# Reading an Antibody Interface, One Replacement at a Time

The surface covered here is a broad patch of neighbouring β-strands, bordered by loops and a short helical stretch. Greasy side chains such as valine and isoleucine lie across its middle, while charged ones, many of them glutamates, are scattered around and between them. A binder therefore has to satisfy two kinds of chemistry at once.

The target is an (S)-ureidoglycine aminohydrolase cupin domain-containing protein from Rhizobiaceae; cupin domains are compact β-barrels. The binder is an antibody Fv, with a heavy chain (HC) and a light chain (LC). Every structure and every binding outcome below is computed, not measured, and whether any of these designs really binds is unknown.

Target sequence: MSLLIKFDQSKLGTPVTRKCDPEKLVEGDPTYSTWAFEDARNGEVITGIWEATPGSNHSIKGEKFEFCHLLEGVIELTEQGQEPRIFRKGDSFMMKPGYVGIWKTIETVRKIYVIVG

Starting antibody, heavy then light chain: VH: EVQLQESGPSLVKPSQTLSLTCSVTGDSVTSDSWSWIRKFPGNKLEYMGYIFFSGWTLYHPSLKSRISITRDTSKNQYYLQLNSVTTEDTATYYCARVKDYYWGQGTSVTVSS VL: DIVLTQSPATLSVTPGDSVSLSCRASQSVYKFLHWYQQKSHESPRLLIKYASTLASGIPSRFSGSGSGTDFTLSINSVETEDFGMYFCQQNAFSPPTFGGGTKLEIK

Folding the sequences together gives this model.
Amino acid sequence: MSLLIKFDQSKLGTPVTRKCDPEKLVEGDPTYSTWAFEDARNGEVITGIWEATPGSNHSIKGEKFEFCHLLEGVIELTEQGQEPRIFRKGDSFMMKPGYVGIWKTIETVRKIYVIVG
Amino acid sequence: EVQLQESGPSLVKPSQTLSLTCSVTGDSVTSDSWSWIRKFPGNKLEYMGYIFFSGWTLYHPSLKSRISITRDTSKNQYYLQLNSVTTEDTATYYCARVKDYYWGQGTSVTVSS
Amino acid sequence: DIVLTQSPATLSVTPGDSVSLSCRASQSVYKFLHWYQQKSHESPRLLIKYASTLASGIPSRFSGSGSGTDFTLSINSVETEDFGMYFCQQNAFSPPTFGGGTKLEIK
């Protein structure tokens, strides 16, 4: 059995779909879709593909680390105490433990994510 | 059903601090995000800033050196302070709930010596 | 800041006419363009959100279209209660900004 896993968008199944928790909602009525891929290190490392429709939510990482690579869309991220920043298709970034900010989905976004923690 | 009511002085002298209150009923000030918006003479509208459910604030860049938005959960109110006002701050001031763009009645403030 | 330019500044019509109001953004705001109505001595009321979605309680004679930089608010068969100011507003990028307004008045 191979230990090399491709994040193949052409083979995605049915996602788990959810709405924003009311306590994290800032604006709009975004819908989140998650395609969970492989876990590693007994669930400490979580990977997958995620989508969000337009809207804004608080993004609070606590003790978690998250790497993101945008496959589609446009977002504006505003870290607490910082100026807003725009990210688009092809951009990569990470949110380190302790990150607090606003995630605004301007155009439906799809990302590859890796979460540790 | 949410209700938003602005209150505060209708006249403020230049160089003083403008302080306004938004009283919220039908919703909790800590369960949503709230904004202040003003309308100048001549119908120009300007978003001034937000206070988010977490207590974090985001201000219009042109105002960030002199604006403060705060809240009091026990009174279910949130507030605007605008320091060092000039006659150019004469406007009608509105509070608003962010998620559904619902505005209060507005309160008129004149800055004059 | 993103500038929204509304035209015409004033539009004089007879009840029953159908009209279109324009809002142009200085750069793409995608679908994050909203329309408000403000009648004399009232607060603004949301009509259209996200370019084309009718807000709750708004009559179906109102509609919105567009994306990117060019947006239109349409009123099919203007009624007497529709006279007043109309503003567009974007919140795609911080800070949110408003257009200068179009006054809809009786001819």
């Amino acid at each position: 059995m191979s230990l090399l896993i491709k994040f193949d968008q052409s083979k995605l199944g049915t996602p788990v779909t959810r709405k924003c928790d009311p306590e994290k909602l800032v604006e709009g009525d975004p819908t989140y879709s998650t395609w969970a891929f492989e876990d590693a290190r007994n669930g400490e490392v979580i990977t997958g593909i995620w989508e969000a429709t337009p809207g804004s939510n608080h993004s609070i990482k606590g003790e978690k680390f998250e790497f993101c690579h945008l496959l589609e869309g446009v977002i504006e991220l505003t870290e607490q105490g910082q100026e807003p920043r725009i990210f688009r298709k092809g951009d990569s970034f990470m949110m380190k433990p302790g990150y607090v900010g606003i995630w605004k989905t301007i155009e439906t976004v799809r990302k590859i994510y890796v979460i540790v923690g | 059903e949410v209700q938003l009511q602005e209150s505060g002085p209708s006249l403020v002298k230049p160089s003083q601090t403008l302080s306004l209150t938004c009283s919220v009923t039908g919703d909790s000030v800590t369960s949503d995000s709230w904004s202040w918006i003003r309308k100048f003479p001549g119908n120009k509208l300007e978003y001034m800033g937000y206070i988010f459910f977490s207590g974090w604030t985001l201000y219009h860049p042109s105002l960030k050196s002199r604006i403060s938005i705060t809240r009091d959960t026990s009174k279910n109110q949130y507030y605007l302070q605008l320091n060092s006002v000039t006659t150019e701050d004469t406007a009608t001031y509105y509070c608003a709930r962010v998620k559904d763009y619902y505005w209060g009645q507005g309160t008129s403030v004149t800055v004059s010596s | 800041d993103i500038v929204l330019t509304q035209s015409p500044a004033t539009l004089s019509v007879t009840p029953g006419d159908s009209v279109s109001l324009s809002c142009r953004a200085s750069q793409s705001v995608y679908k994050f363009l909203h329309w408000y109505q403000q009648k004399s001595h009232e607060s603004p009321r949301l009509l259209i959100k996200y370019a084309s979605t009718l807000a709750s309680g708004i009559p179906s004679r109102f509609s919105g279209s567009g994306s990117g930089t060019d947006f239109t608010l349409s009123i099919n068969s203007v009624e007497t209660e529709d006279f007043g100011m109309y503003f567009c507003q974007q919140n795609a990028f911080s800070p949110p900004t408003f257009g200068g307004g179009t006054k809809l008045e009786i001819k």

Residues are numbered sequentially along each chain. In the starting model, HC F52, F53 and W56, all in CDR-H2, cover target residues including V26, H58 and I102. HC Y101 in CDR-H3 hydrogen-bonds to target E27, and framework HC K64 forms a salt bridge with target E83. On the light chain, Y30 and F32 (CDR-L1) and F93 (CDR-L3) lie against the greasy strands around target I106, while N91 and S94 (CDR-L3) hydrogen-bond to the target.

Each step changes the parent sequence, meaning the best design so far. A replacement is carried forward only if the new design is predicted to be better.

## Step 1: LC Y50→R

LC Y50 sits in CDR-L2, at the edge of the interface, where it only grazes target E27 and G28. The replacement exchanges a neutral aromatic ring for a long, positively charged chain.

The arginine variant underperforms the parent sequence in silico, so Y50 stays. The model gives no trustworthy placement for R50, and the contacts do not explain the result: a positive charge near E27 might have been expected to help.

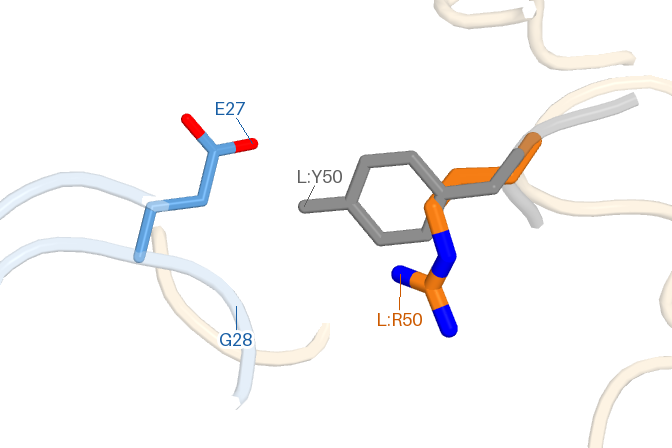
LC Y50→R near target E27 and G28, with the old side chain in gray, the new one in orange and the target in blue. The close-ups each come from a single predicted structure, whose polar contacts are dashed; only those that persist from model to model count as bonds in the text.

## Step 2: LC Y30→E

In CDR-L1, LC Y30 rests against target V74, I106 and E107 and hydrogen-bonds to target R88. Glutamate removes the ring and brings a negative charge.

Predicted affinity is lower, and the parent sequence is unchanged. No reliable pose emerges for E30. A likely reason is the loss of the aromatic surface that covered V74 and I106, which a small charged group cannot replace.

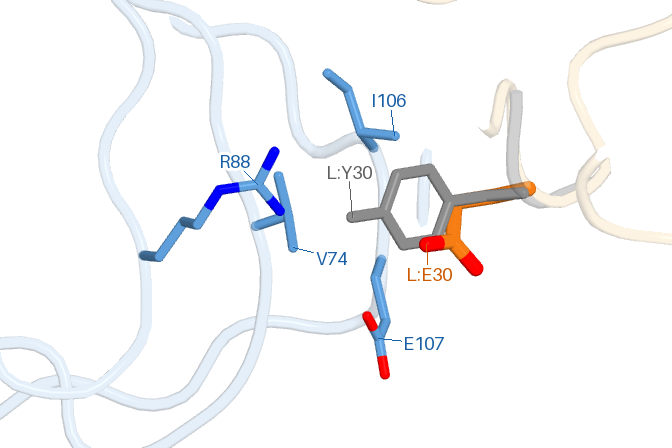
LC Y30→E, drawn with target V74, R88, I106 and E107.

## Step 3: HC W56→F

HC W56, in CDR-H2, touches target T78, E79, Q80, G101 and I102. Phenylalanine keeps an aromatic ring but a smaller one.

This replacement is predicted to boost binding by a large margin, and F56 enters the parent sequence. F56 still meets E79, Q80, G101 and I102 but gives up T78, while LC S94 gains a contact with target P84. Such a modest shift in contacts does not explain so large a gain.

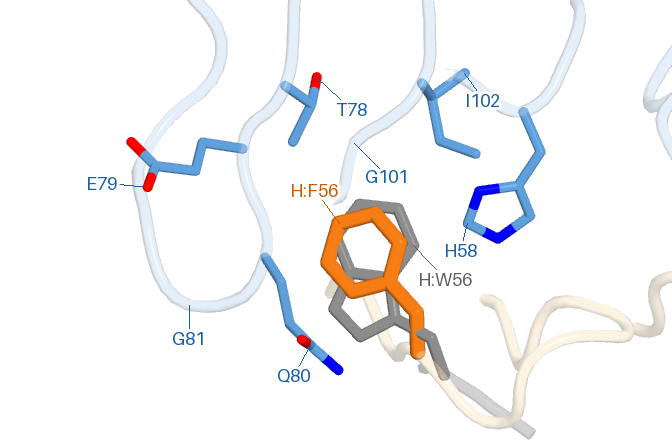
HC W56→F, drawn with target H58, T78, E79, Q80, G81, G101 and I102.

## Step 4: LC F32→M

LC F32, in CDR-L1, lies against target P54 and I106. Methionine is also greasy, but flexible and without a ring.

Predicted affinity holds about level, so the parent sequence keeps F32. M32 touches target K104 and I106, while HC V98 picks up E27 and LC Y50 picks up P54. One greasy side chain standing in for another probably accounts for the even trade.

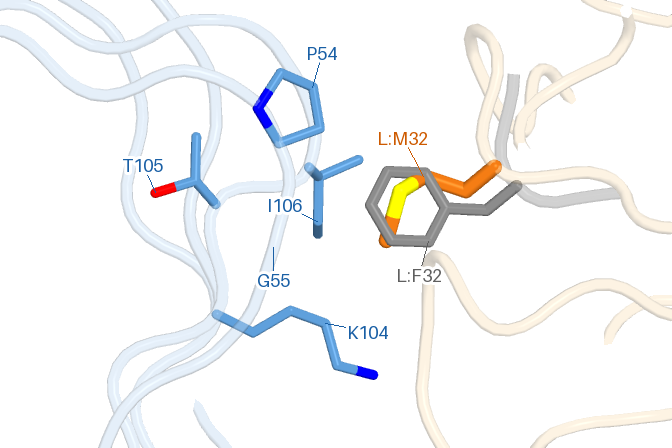
LC F32→M, drawn with target P54, G55, K104, T105 and I106.

## Step 5: HC S54→M

HC S54 is a small polar residue in CDR-H2 that both touches target H58 and hydrogen-bonds to it. Methionine cannot keep that side-chain hydrogen bond, but it offers a longer, greasy chain.

The methionine variant outperforms the parent sequence in silico, and M54 is carried forward. It lies against H58 and also reaches target I60; elsewhere, LC Y50 now contacts E27. The added greasy contact with I60 probably outweighs the lost hydrogen bond.

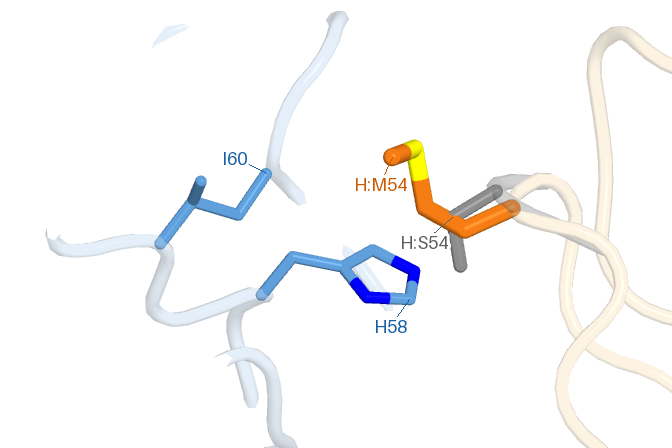
HC S54→M beside target H58 and I60.

## Step 6: HC S33→E

HC S33, in CDR-H1, makes only slight contact with target V26. Glutamate is larger and negatively charged.

Predicted affinity falls steeply, and S33 remains. The variant has no dependable pose, so its contacts cannot be read. One plausible reason is that a negative charge is poorly suited to a spot beside greasy V26, whose neighbour in the target chain, E27, is itself negative.

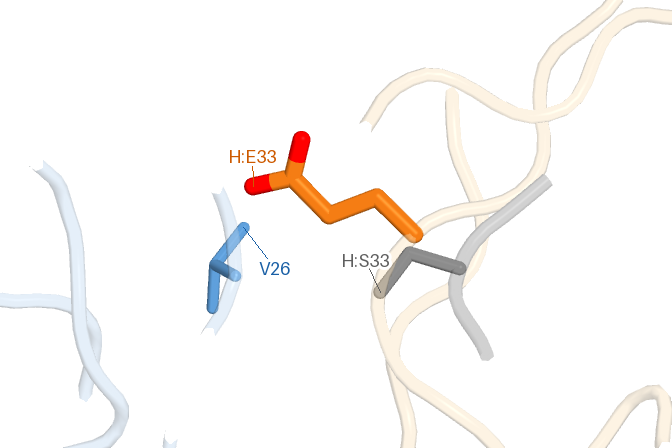
HC S33→E near target V26, with the variant laid onto the earlier design's pose.

## Step 7: HC Y101→L

HC Y101, in CDR-H3, hydrogen-bonds to target E27. Leucine is greasy and cannot form a side-chain hydrogen bond.

Predicted affinity is essentially unchanged, and the parent sequence keeps Y101. L101 makes no lasting contact with the target. The tyrosine's hydrogen bond therefore seems to add little in this model.

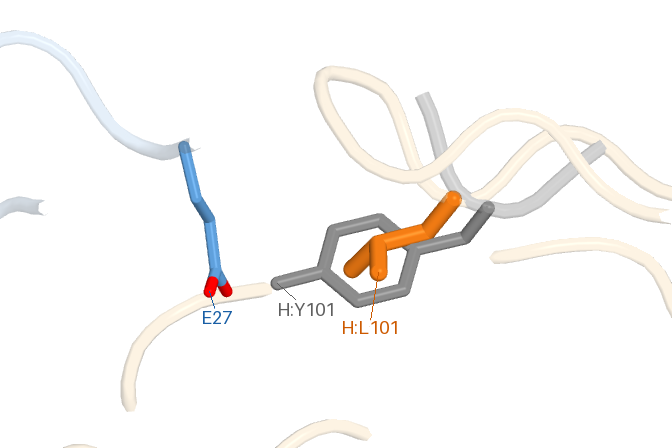
HC Y101→L, drawn with target E27.

## Step 8: LC Y30→L

This step returns to LC Y30, which still contacts target V74, I106 and E107 and hydrogen-bonds to R88. Leucine is greasy, unlike the glutamate of step 2, but it has neither ring nor hydroxyl.

Predicted affinity is far lower, so Y30 stays. Again the model settles on no credible pose. Since a charged and a greasy replacement both fall short, the likely need is for tyrosine's combination of broad ring and polar group.

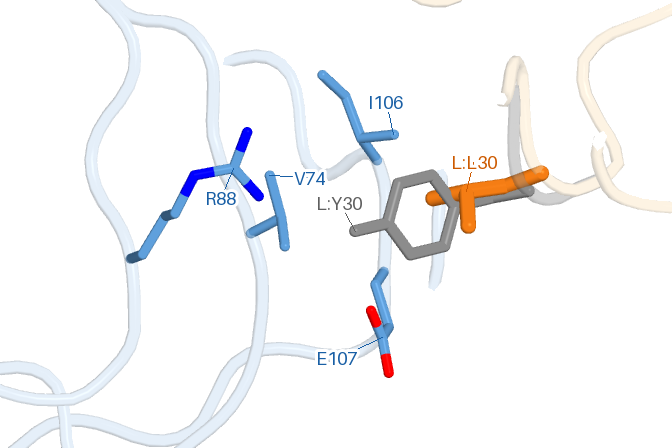
LC Y30→L, drawn with target V74, R88, I106 and E107.

## Step 9: HC Y101→R with LC F32→W

Two replacements come together here. HC Y101 hydrogen-bonds to target E27, and LC F32 touches target P54 and I106. The first becomes a positively charged arginine, the second a larger aromatic tryptophan.

The pair is predicted to boost binding, and both replacements join the parent sequence. R101 forms a salt bridge with E27. W32 spreads over E27, P54, G55, K104 and I106 and hydrogen-bonds to the backbone of I106. In exchange, LC Y30 loses V74 and its hydrogen bond to R88, and LC Y50 loses its packing against E27. Opposite charges and a larger aromatic surface both offer plausible reasons, but this step cannot divide the credit.

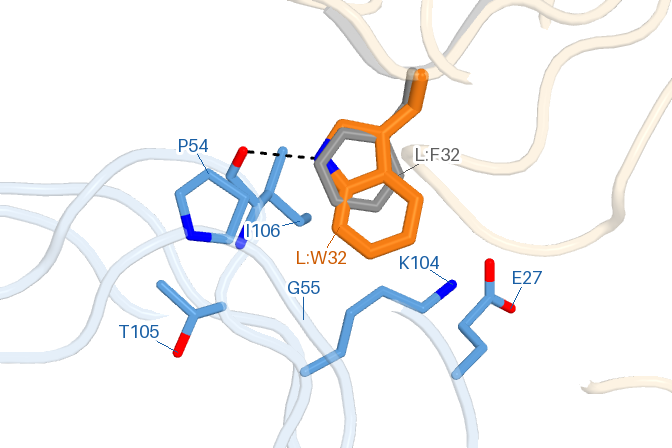
The LC F32→W half of the pair, drawn with target E27, P54, G55, K104, T105 and I106.

## Step 10: HC F56→W with LC W32→M

HC F56 now contacts target Q80, V100, G101 and I102, and LC W32 has the broad contacts just described. This pair restores the original tryptophan at HC 56 and puts methionine at LC 32.

The double variant underperforms the parent sequence by a wide margin in silico, and neither replacement is kept. W56 retains Q80, G101 and I102, whereas M32 retains only K104 and I106. HC M54 also loses H58, LC F93 loses V74, and LC Y50 loses a hydrogen bond to the backbone of G28. Small gains by HC V98, HC R101 and LC Y30 do not make up for this. The shrunken contact at LC 32 is a possible cause, but the pair does not isolate it.

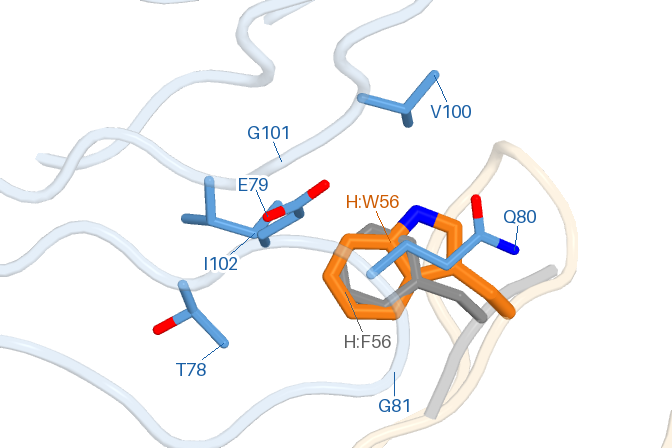
The HC F56→W half of the pair, drawn with target T78, E79, Q80, G81, V100, G101 and I102.

## Step 11: HC F53→T with HC M54→T

Both positions are in CDR-H2. HC F53 covers target E23, K24 and H58, and HC M54 covers H58 and I60. Threonine is smaller and more polar than either.

Predicted affinity drops sharply, and the parent sequence stands. The antibody settles in a different pose, in which neither threonine keeps a stable hold on the target. Losing two large greasy side chains at once is the likely reason, though their separate shares remain unknown.

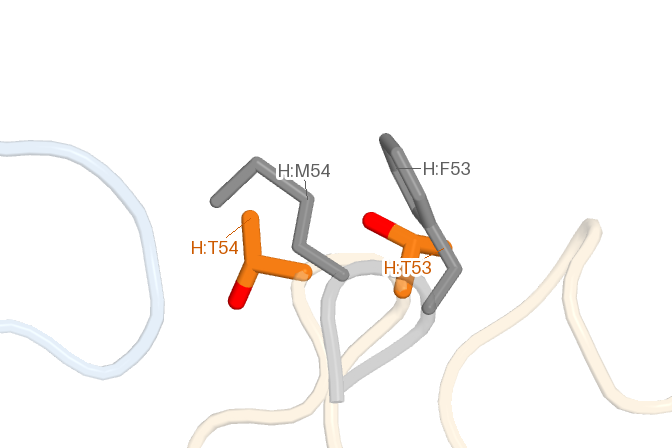
HC F53→T and M54→T, with the old binder laid onto the new pose; no target residue is close enough to be drawn.

## Step 12: HC F56→W

HC F56 touches target Q80, V100, G101 and I102. Here the return to tryptophan is tried alone.

Predicted affinity is about equal to that of the parent sequence, which keeps F56. W56 contacts T78, Q80, G101 and I102, exchanging V100 for T78, and LC Y30 regains V74. Two aromatic rings with similar contacts plausibly score alike. The large difference in step 3 thus seems to depend on the surrounding sequence.

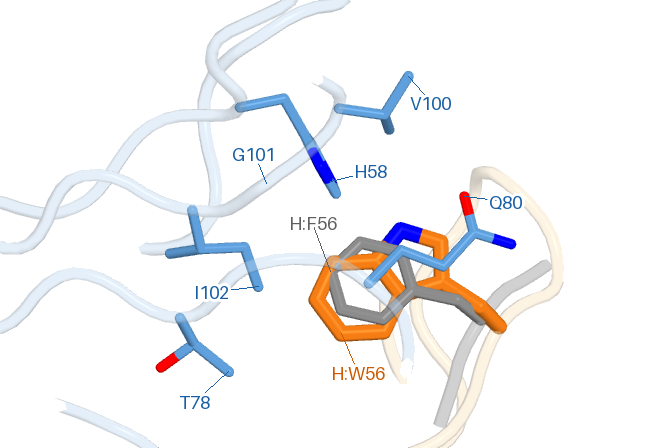
HC F56→W, drawn with target H58, T78, Q80, V100, G101 and I102.

## Step 13: HC S33→M with HC F53→E

HC S33 lightly brushes target V26 and H58, while HC F53 covers E23, K24 and H58. The pair puts a larger greasy residue in CDR-H1 and a negative charge in CDR-H2.

Together they are predicted to diminish binding severely, so both are dropped. The pose shifts: M33 now meets target E63, and E53 has no lasting contact. Loss of the F53 ring may contribute, but the effect of M33 cannot be separated from it.

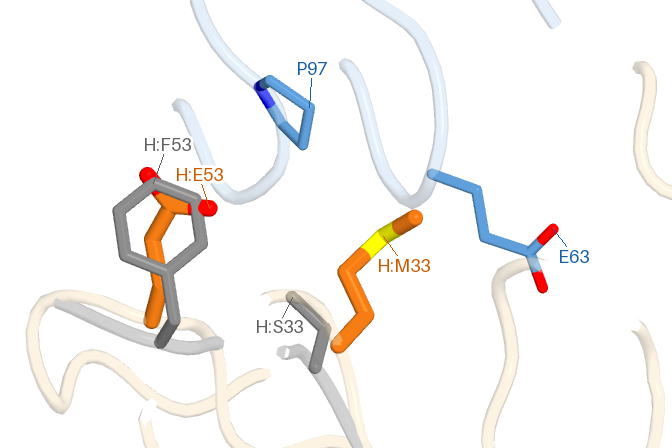
HC S33→M and F53→E, with target E63 and P97 and the old binder laid onto the new pose.

## Step 14: HC F52→I with HC L58→W

HC F52 contacts target V26, H58 and I102; HC L58, also in CDR-H2, contacts T78 and P84. One position loses its ring while the other gains one.

Predicted affinity is lower, and the parent sequence is retained. I52 keeps H58 and I102 but loses V26, and W58 keeps P84 but loses T78. Reduced contact at both sites fits the decline, without showing which matters more.

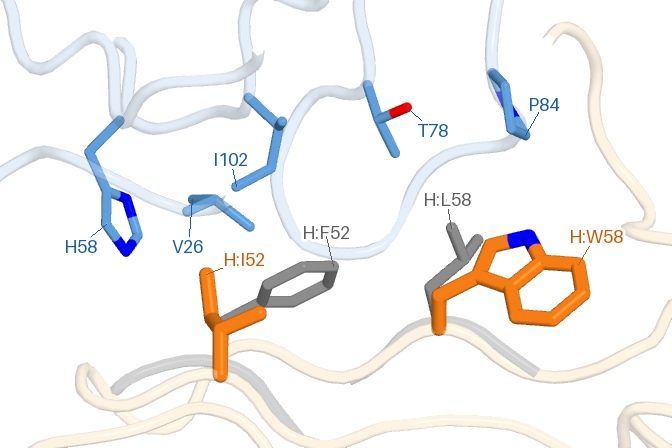
HC F52→I and L58→W, drawn with target V26, H58, T78, P84 and I102.

## Step 15: LC W32→M

LC W32 touches target E27, P54, G55, K104 and I106 and hydrogen-bonds to the backbone of I106. Methionine is now tested here by itself.

Predicted affinity falls by a large amount, and W32 stays. M32 keeps only K104 and I106, and LC Y50 loses its hydrogen bonds to E27 and the backbone of G28. The loss of tryptophan's broad aromatic surface and its hydrogen bond is the probable cause. It also suggests that this position accounts for much of the drop in step 10.

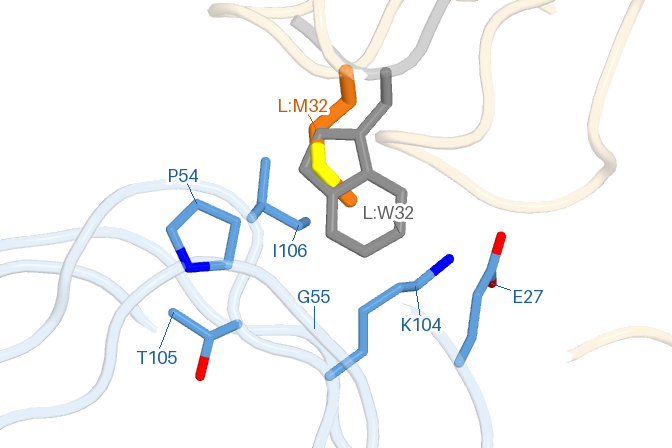
LC W32→M, drawn with target E27, P54, G55, K104, T105 and I106.

## Step 16: LC S94→F

LC S94, in CDR-L3, hydrogen-bonds to target E76 through both its backbone and its side chain, and it touches P84. Phenylalanine is bulky and greasy.

The replacement is predicted to diminish binding strongly, leaving the parent sequence as it was. No pose can be trusted for F94. Its side chain cannot replace serine's hydrogen bond to E76, which probably contributes to the loss.

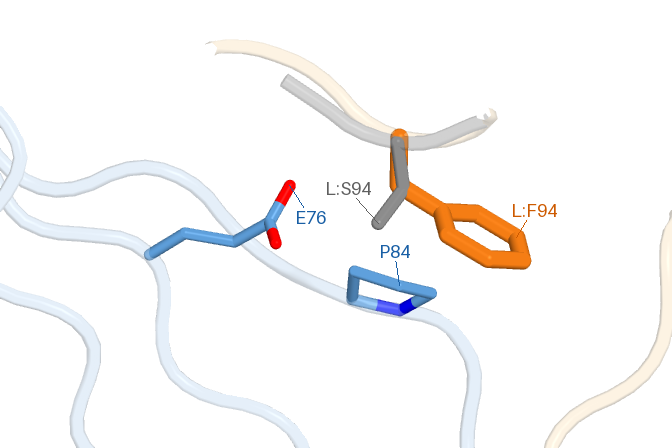
LC S94→F near target E76 and P84, with the variant laid onto the earlier design's pose.

## The final design

The overall best is the design from step 9. It differs from the start by HC S54→M, W56→F and Y101→R and by LC F32→W, and its predicted affinity is far higher than that of the starting antibody.

Final antibody, heavy then light chain: VH: EVQLQESGPSLVKPSQTLSLTCSVTGDSVTSDSWSWIRKFPGNKLEYMGYIFFMGFTLYHPSLKSRISITRDTSKNQYYLQLNSVTTEDTATYYCARVKDRYWGQGTSVTVSS VL: DIVLTQSPATLSVTPGDSVSLSCRASQSVYKWLHWYQQKSHESPRLLIKYASTLASGIPSRFSGSGSGTDFTLSINSVETEDFGMYFCQQNAFSPPTFGGGTKLEIK

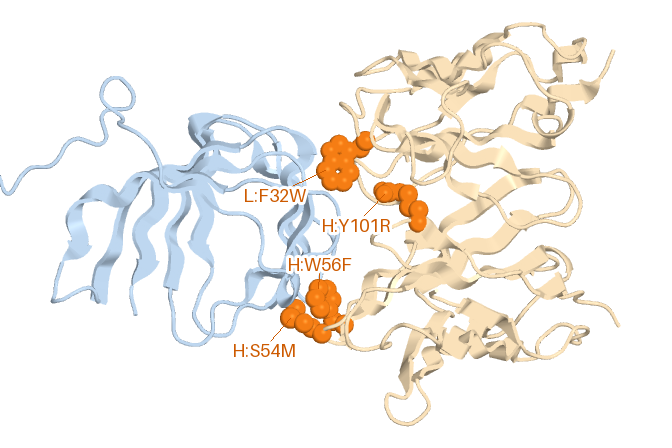
The whole final complex, with the target in pale blue, the binder in pale orange and the side chains that differ from the start as orange spheres.

## What this target wants from a binder

The predictions favor a greasy CDR-H2 against the target's strands and the nearby helix. At HC 54, methionine is preferred to serine. Keeping F52, F53 and L58 is also sensible, although their replacements were only tested in pairs. HC 56 calls for an aromatic ring: phenylalanine was much better than tryptophan in the starting design but merely equal to it later.

On the light chain, position 32 favors tryptophan, whose wide contact and hydrogen bond methionine cannot match. Position 30 favors tyrosine over both glutamate and leucine. Position 94 favors a small, polar serine that can hydrogen-bond to target E76, and position 50 favors tyrosine over arginine.

Near target E27, a positive charge at HC 101 is a reasonable choice, but its benefit was never separated from that of LC W32. The predictions advise against glutamate at HC 33, and against stripping greasy bulk from CDR-H2. The broader lesson is to match each side chain to its own patch: wide and greasy over the strands, small and polar beside E76, and positive charge only where the predictions support it, since arginine at LC 50 did not help even with E27 close by.